# Fitting a helical minibinder to the protease Prp

How do you cover a protein surface where hydrocarbon and polar groups lie side by side? Burying the hydrocarbon is favourable, but a polar group that loses its water generally needs a new partner. That was the problem posed by Prp, the ribosomal processing cysteine protease of Bacillota.

Here is the target: MIRAEFFTFSDGESAGFRVSGHSGAGEAGYDIVCAAVSSAAYLVANAITDVAGIKASVHVKDGDMDCKIAPEDAEACAVLLKGLRFHLMALSRQYPQNIQIIDTEV

And here is the starting minibinder, 65 residues long: NSSSFDFLGEYRPVGEAASEAFKRLVRTGDVEEFEDKLRELFNGDEEMTRRNLDFYLVVFEALRR

In silico complex, binder last:
């Protein structure tokens, strides 16, 4: 199961995300969902850091990736982070056995 | 979820390739080239390619000024 966690500040603004989970190795069809989640997570993190030029805290290790921003950058990243959440939520409705969406206030 | 796992390790090349293709899209505006790269990353799956393309174009438009 892939866990996609979306962080919000106390005022409701988007604060970042974390993606983690176990491989579906050996399960048919799991590869396409993993590819979609990986591409979306990396693309949004790089869009924040490399395209928008916002200094985000990005940590990547085996099976775990997080991207966190400061409160002053929340408005600039809102469309990207809320768009990512909306996109992964739509995937989770189609693949409910593969993706779980979690919201966490920080 | 006791163990960190190899999903992102195994699919990191896919994530990095998508990011590089997106940065090229930002520089060149070539949507057709970007779509072709996504189709390649998704092994020709047209539905997944279209869904992710639609999202990534929203991101692209949000970054333009």
């Amino acid at each position: 199961m892939i866990r996609a966690e979306f962080f919000t500040f106390s005022d409701g603004e988007s604060a970042g995300f974390r993606v983690s989970g176990h491989s579906g190795a050996g399960e048919a069809g799991y590869d396409i969902v993993c590819a979609a989640v990986s591409s979306a997570a990396y693309l949004v993190a790089n869009a924040i850091t490399d395209v928008a030029g916002i200094k985000a805290s990005v940590h990547v290790k085996d099976g775990d990736m997080d991207c966190k921003i400061a409160p002053e950058d929340a408005e600039a990243c809102a469309v990207l982070l809320k768009g990512l959440r909306f996109h992964l939520m739509a995937l989770s409705r189609q693949y409910p056995q593969n993706i779980q969406i979690i919201d966490t206030e920080v | 979820n006791s163990s960190s796992f190899d999903f992102l390790g195994e699919y990191r090349p896919v994530g990095e390739a998508a990011s590089e293709a997106f940065k090229r899209l930002v520089r060149t505006g070539d949507v057709e080239e970007f779509e072709d790269k996504l189709r390649e990353l998704f092994n020709g799956d047209e539905e997944m390619t279209r869904r992710n393309l639609d999202f990534y174009l929203v991101v692209f438009e949000a970054l333009r000024r």

Every structure and every effect on binding came from a computer's assessment of the interface, and none was measured. Each variant was made from the best design so far, which I'll call the parent, and its substitutions were carried forward only if it outranked that parent.

## Helix 3 and its neighbours

Let's begin with Val59→Trp, in the binder's third helix, where the valine touched target Leu80. What this produced was weaker predicted binding. The tryptophan reached further, to target Leu43, Val44, Val79, Gly83 and Leu84, but binder Phe55 lost its contact with target Val44. The large ring may have crowded its neighbours.

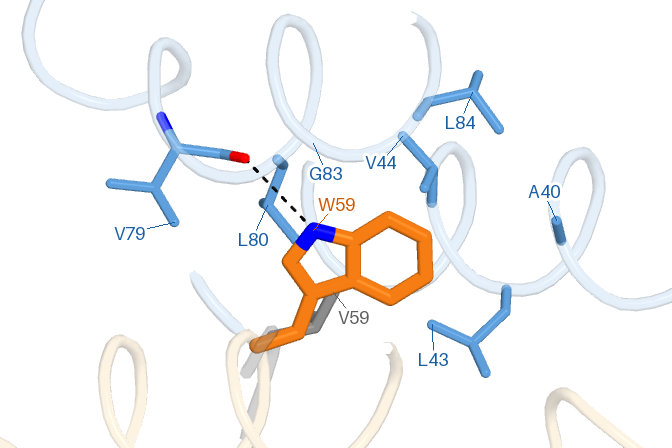
Val59→Trp beside target Leu43, Val79 and Leu80, with the old side chain gray, the new one orange and target residues blue. In every panel, a dashed line is a polar contact in that particular model; only those that persist from model to model count as bonds in the text.

In Ser3→Pro/Phe55→Met, the loop serine had no steady partner, while the phenylalanine lay against target Val44, Gly83, Leu84 and His87. The pair was predicted to make the binder bind far worse. No reliable bound structure emerged, so I can only suspect that flexible methionine was a poor substitute for the flat ring.

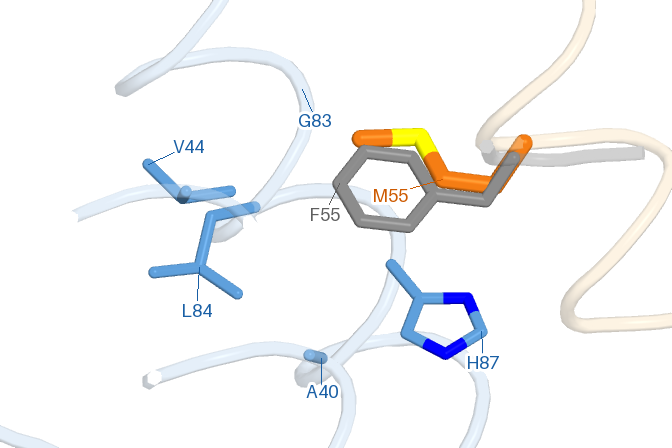
Phe55→Met with target Val44, Gly83, Leu84 and His87.

Ser3→Pro/Tyr56→Ala combined the same loop substitution with removal of a helix 3 ring that touched target Ser39, Ala40 and Leu43, hydrogen-bonding to the first two. In this mutant, predicted binding was greatly enhanced, and it became the parent. The alanine only grazed target Leu43, and the proline target Ser23, while binder Phe5 gained a backbone hydrogen bond to that serine. Perhaps accommodating the bulky, polar tyrosine cost more than its bonds repaid, though neither substitution was tested alone.

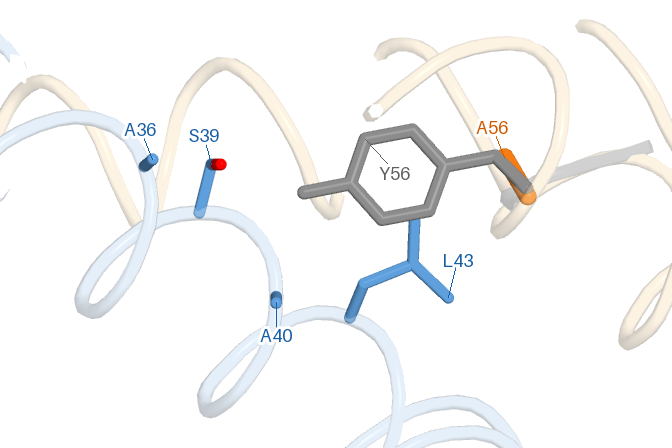
Tyr56→Ala with target Ala36, Ser39, Ala40 and Leu43.

Phe42→Leu changed a helix 2 residue resting on target Ile32, Ala35 and Ala36. The computed verdict was that it mattered little, and the parent stayed. Leucine kept those partners, suggesting that this patch did not require an aromatic ring.

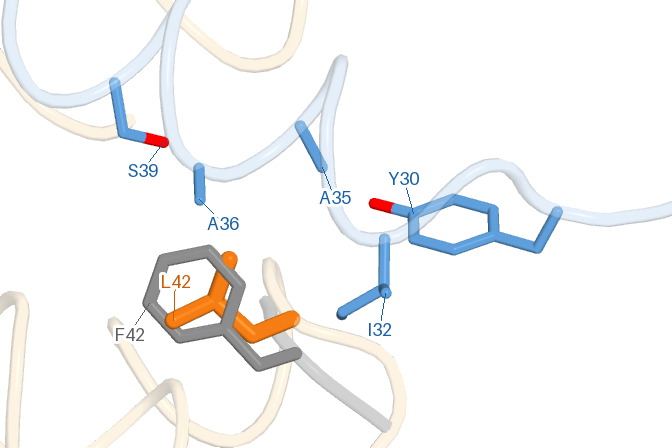
Phe42→Leu with target Ile32, Ala35 and Ala36.

Now consider Lys23→Arg/Leu63→His. The helix 1 lysine formed a salt bridge with target Asp50, and the helix 3 leucine touched target Val51. Carrying both substitutions, the binder was expected to be far weaker than its parent. Arginine lost the salt bridge, while histidine met target Val51 and Ala52 and hydrogen-bonded to the valine's backbone. The lost charge pair or a polar ring on a nonpolar patch could have been responsible.

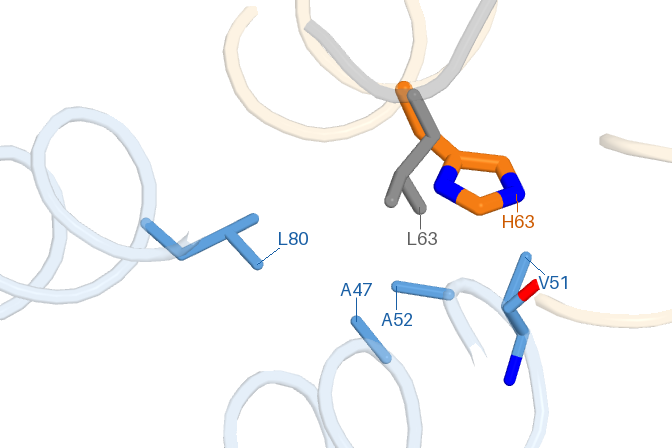
Leu63→His with target Ala47, Val51, Ala52 and Leu80.

## The centre of the interface

Asn52→Phe replaced a helix 3 amide that hydrogen-bonded to target Ser39 and His87. Predicted affinity improved over the parent, and this variant took its place. The ring lay against both former partners and also target Ala40 and Leu43, while binder Phe55 gained contact with that leucine too. Here, nonpolar packing was apparently worth more than the hydrogen bonds.

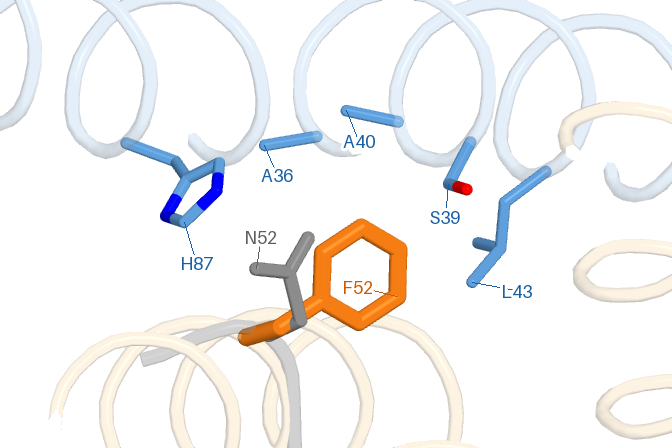
Asn52→Phe with target Ser39, Ala40, Leu43 and His87.

Ala18→Gly/Phe52→Ala trimmed that same ring, along with a helix 1 methyl group that touched target Ser39. What the pair produced was far weaker modelled binding. Glycine had no steady partner, and the new alanine merely brushed target His87. The centre was probably left underfilled, and glycine may also have loosened its helix.

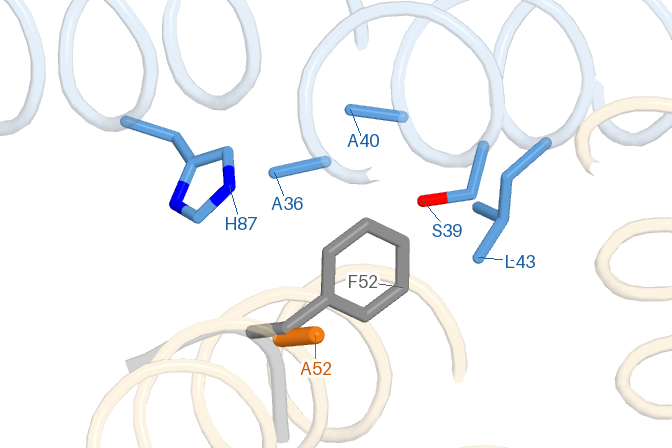
Phe52→Ala with target Ser39, Ala40, Leu43 and His87.

In Phe22→Tyr/Phe42→Met, the first ring, on helix 1, touched target Leu43, and the second covered target Ile32, Ala35, Ala36 and Ser39. By prediction, these substitutions made the binder bind much worse. Tyrosine added target Ala47 and Val51, while methionine kept only target Ile32 and Ala36. A hydroxyl among nonpolar groups and thinner packing from helix 2 were both plausible costs.

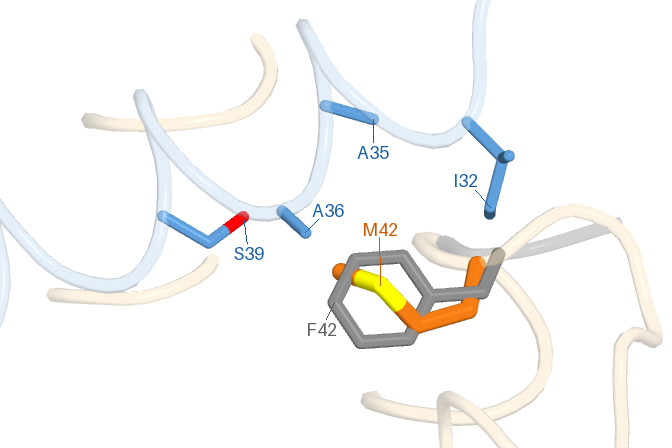
Phe42→Met with target Ile32, Ala35, Ala36 and Ser39.

Ser4→Thr/Phe55→Leu changed a loop serine that grazed target His22 and a ring that by now touched target Ala40, Leu43, Val44, Gly83, Leu84 and His87. The mutant's computed binding was sharply diminished. Threonine stayed peripheral, and leucine fell short of target Val44 and Leu84. I would suspect that lost reach, although the substitutions were not separated.

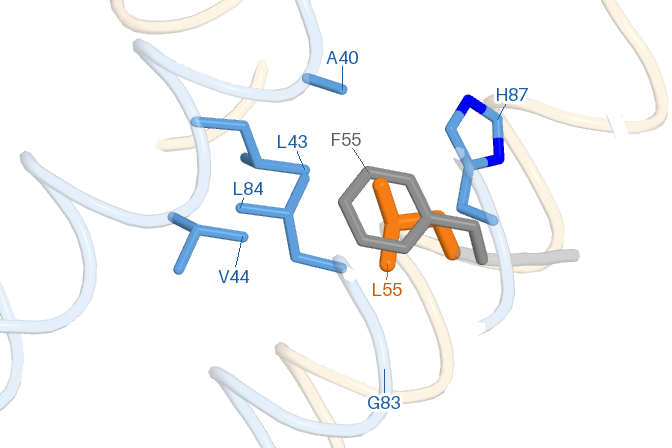
Phe55→Leu with target Leu43, Val44, Leu84 and His87.

Phe7→Leu/Phe52→Tyr altered the central ring over target Ser39, Ala40, Leu43 and His87, and a helix 1 ring nestled among target Ile2, Val19, Ser20, Gly21, Cys34 and Val37. The computed verdict was strongly detrimental. Of its predecessor's partners, leucine kept only Ser20 and Val37, though it added target Ser38 and Gly63. Tyrosine retained its neighbours and hydrogen-bonded to the backbone of target Ser39. Poorer filling at binder position 7, or burial of the hydroxyl, could have outweighed those gains.

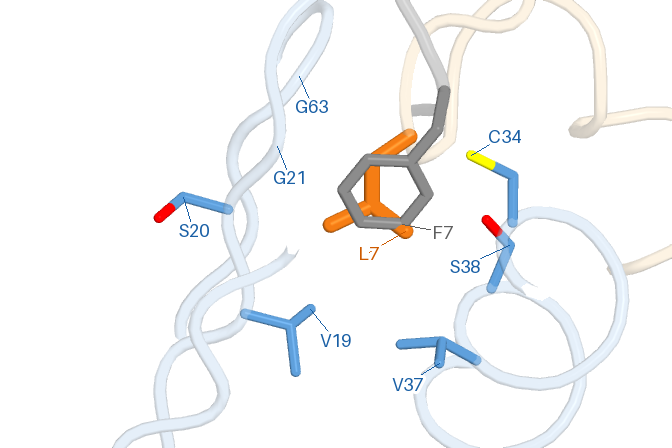
Phe7→Leu with target Val19, Ser20, Cys34 and Val37.

## Along helix 1

Phe5→Tyr added a hydroxyl to a ring that only skimmed target Gly21. Carrying it, the binder was predicted to be much like the parent, which was kept. Tyrosine settled against target Ser23, a contact presumably too peripheral to matter.

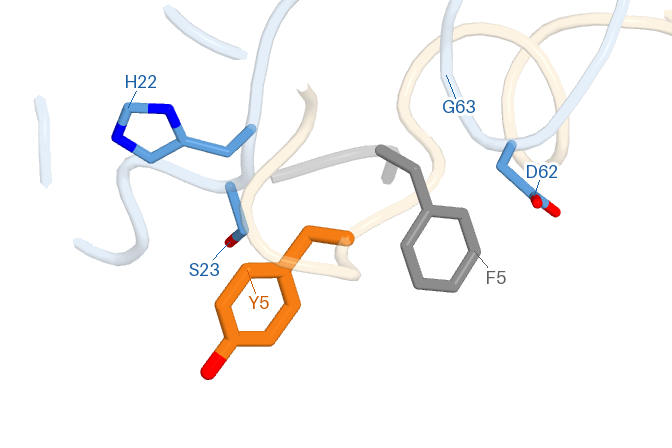
Phe5→Tyr with target His22, Ser23, Asp62 and Gly63.

Tyr11→Ser changed a residue that lay against target Tyr30, Asp31, Cys34 and Ala35. It also hydrogen-bonded to the backbone of target Asp31 and, through its own backbone, to target Ser38. Predicted affinity diminished relative to the parent. Serine held no lasting contact, and binder Phe7 lost target Ile2, Ser20 and Val37. So the tyrosine probably helped seat its neighbour as well as covering its own patch.

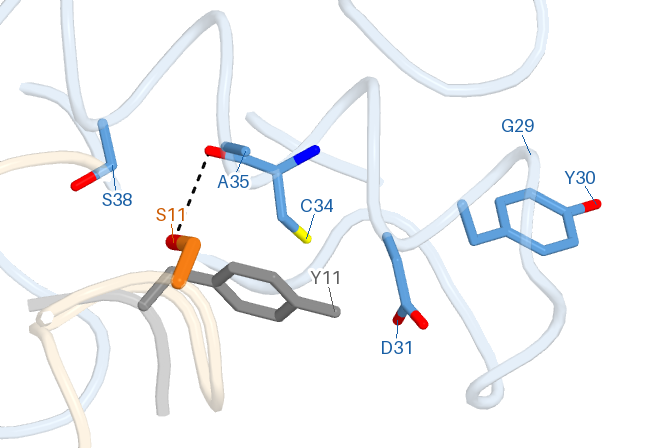
Tyr11→Ser with target Tyr30, Asp31, Cys34 and Ala35.

In Leu8→Gln/Ser19→Phe, the leucine touched target Val19, Gly63, Asp64 and Met65, while the serine met target Tyr42 and hydrogen-bonded to target Asn46. What these produced was weaker computed binding. Glutamine only brushed target Cys34, and phenylalanine added target Leu43 and Val51 but gave up the hydrogen bond. Binder Tyr11 and Gly15 lost their backbone bonds to target Ser38, suggesting that the helix sat less snugly.

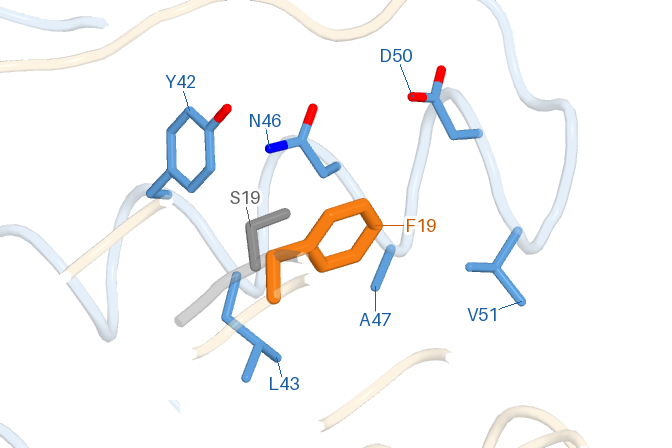
Ser19→Phe with target Tyr42, Leu43, Asn46 and Val51.

Phe7→Tyr/Arg51→Tyr changed the ring lodged by target Val19, Cys34 and Val37, and a helix 3 arginine that touched target His87 and hydrogen-bonded to target Gln94. Together they were predicted to make the binder bind worse. Binder Tyr7 traded the old partners for target His22, while binder Tyr51 lost the glutamine bond but met target His87, Ala90 and Leu91. A hydroxyl may have been unwelcome in the largely nonpolar pocket, though losing the arginine could also have mattered.

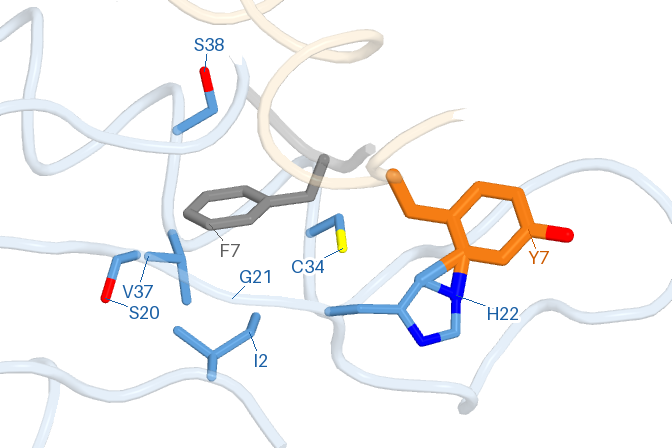
Phe7→Tyr with target Ile2, His22, Cys34 and Val37.

## The rim and the helix 3 face

Ser4→Phe/Leu41→Phe replaced the loop serine that grazed target His22 and a helix 2 leucine whose backbone hydrogen-bonded to target Tyr30. In this mutant, modelled binding was greatly diminished. Binder Phe4 found target Asp62, but binder Phe41 had no steady partner, and binder Gly15, Val26 and Phe42 each lost contact with a former partner. The added bulk may have shifted the whole binder.

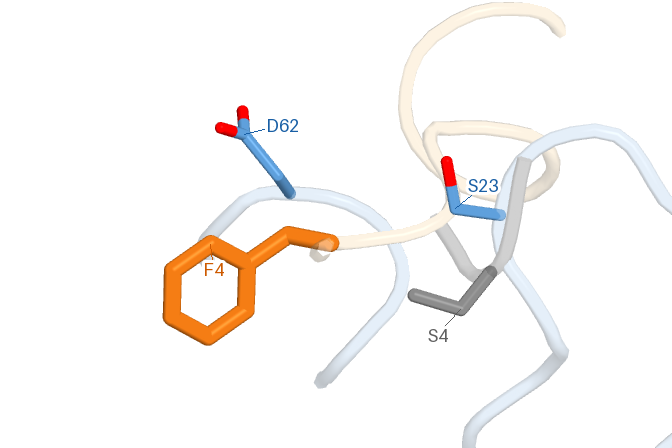
Ser4→Phe with target Ser23 and Asp62, the old binder overlaid on the new pose.

Ala18→Asn/Phe55→Thr put polar groups in place of the methyl on target Ser39 and the ring spanning target Val44, Leu84 and their neighbours. The predicted verdict was severely detrimental. There was no trustworthy complex in which to read contacts, but a small polar threonine seemed an unlikely match for that broad nonpolar patch, and asparagine may have been cramped.

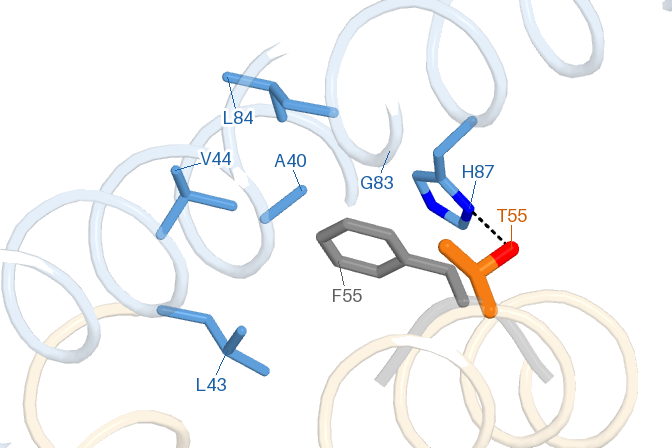
Phe55→Thr with target Leu43, Val44, Leu84 and His87.

Phe5→Leu replaced the helix 1 ring that skimmed target Gly21. Carrying leucine, the binder was expected to bind about as well as the parent, which again stayed. The new side chain only grazed target His22 and Ser23, consistent with a position that contributed little.

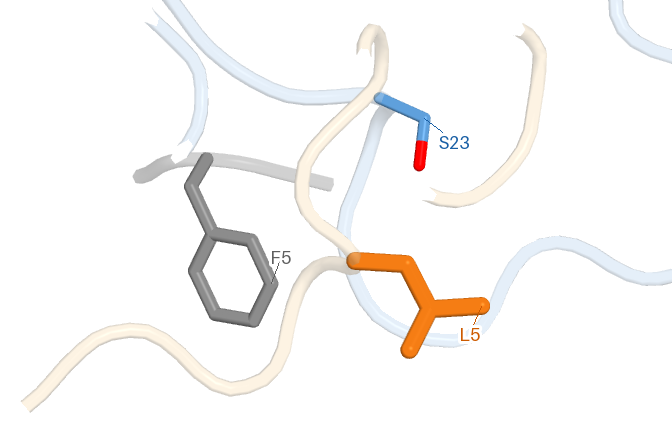
Phe5→Leu with target Ser23, the old binder overlaid on the new pose.

## The whole interface

The best design carried Ser3→Pro/Asn52→Phe/Tyr56→Ala. It was predicted to bind far better than the starting design, with a confidently modelled interface.

Here is its sequence: NSPSFDFLGEYRPVGEAASEAFKRLVRTGDVEEFEDKLRELFNGDEEMTRRFLDFALVVFEALRR

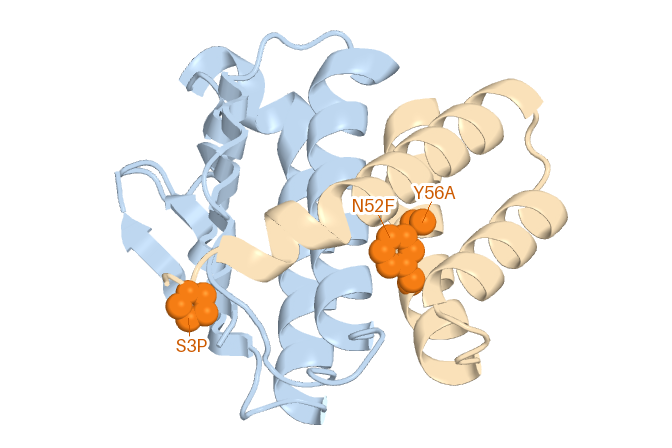
The final complex, with the target pale blue, the binder pale orange and the side chains of Ser3→Pro/Asn52→Phe/Tyr56→Ala as orange spheres.

So what did this target want? On binder helix 3, the predictions favoured phenylalanine at position 52, over target Ser39, Ala40, Leu43 and His87, the only gain traced to a single substitution. They also favoured phenylalanine at binder position 55, reaching target Val44 and Leu84. Every variant that replaced it fared far worse, although each carried a second change. Beside these rings, small side chains were preferred: valine over tryptophan at 59 and, in company with proline at 3, alanine over tyrosine at 56.

On binder helix 1, the predictions favoured keeping Tyr11, with its ring and hydrogen bonds. Paired substitutions gave less direct support to the binder's nonpolar Phe7, Leu8, Phe22 and Leu63, its small Ala18 and Ser19, and the salt bridge from its Lys23 to target Asp50. Binder position 42 accepted phenylalanine or leucine, and position 5 tolerated both replacements tried.

The predictions argued against shrinking the binder's rings at 7, 11, 52 and 55, and suggested caution about bringing polar groups onto nonpolar patches or adding bulk merely to touch more of the target. They favoured nonpolar side chains sized to fit the space Prp offered.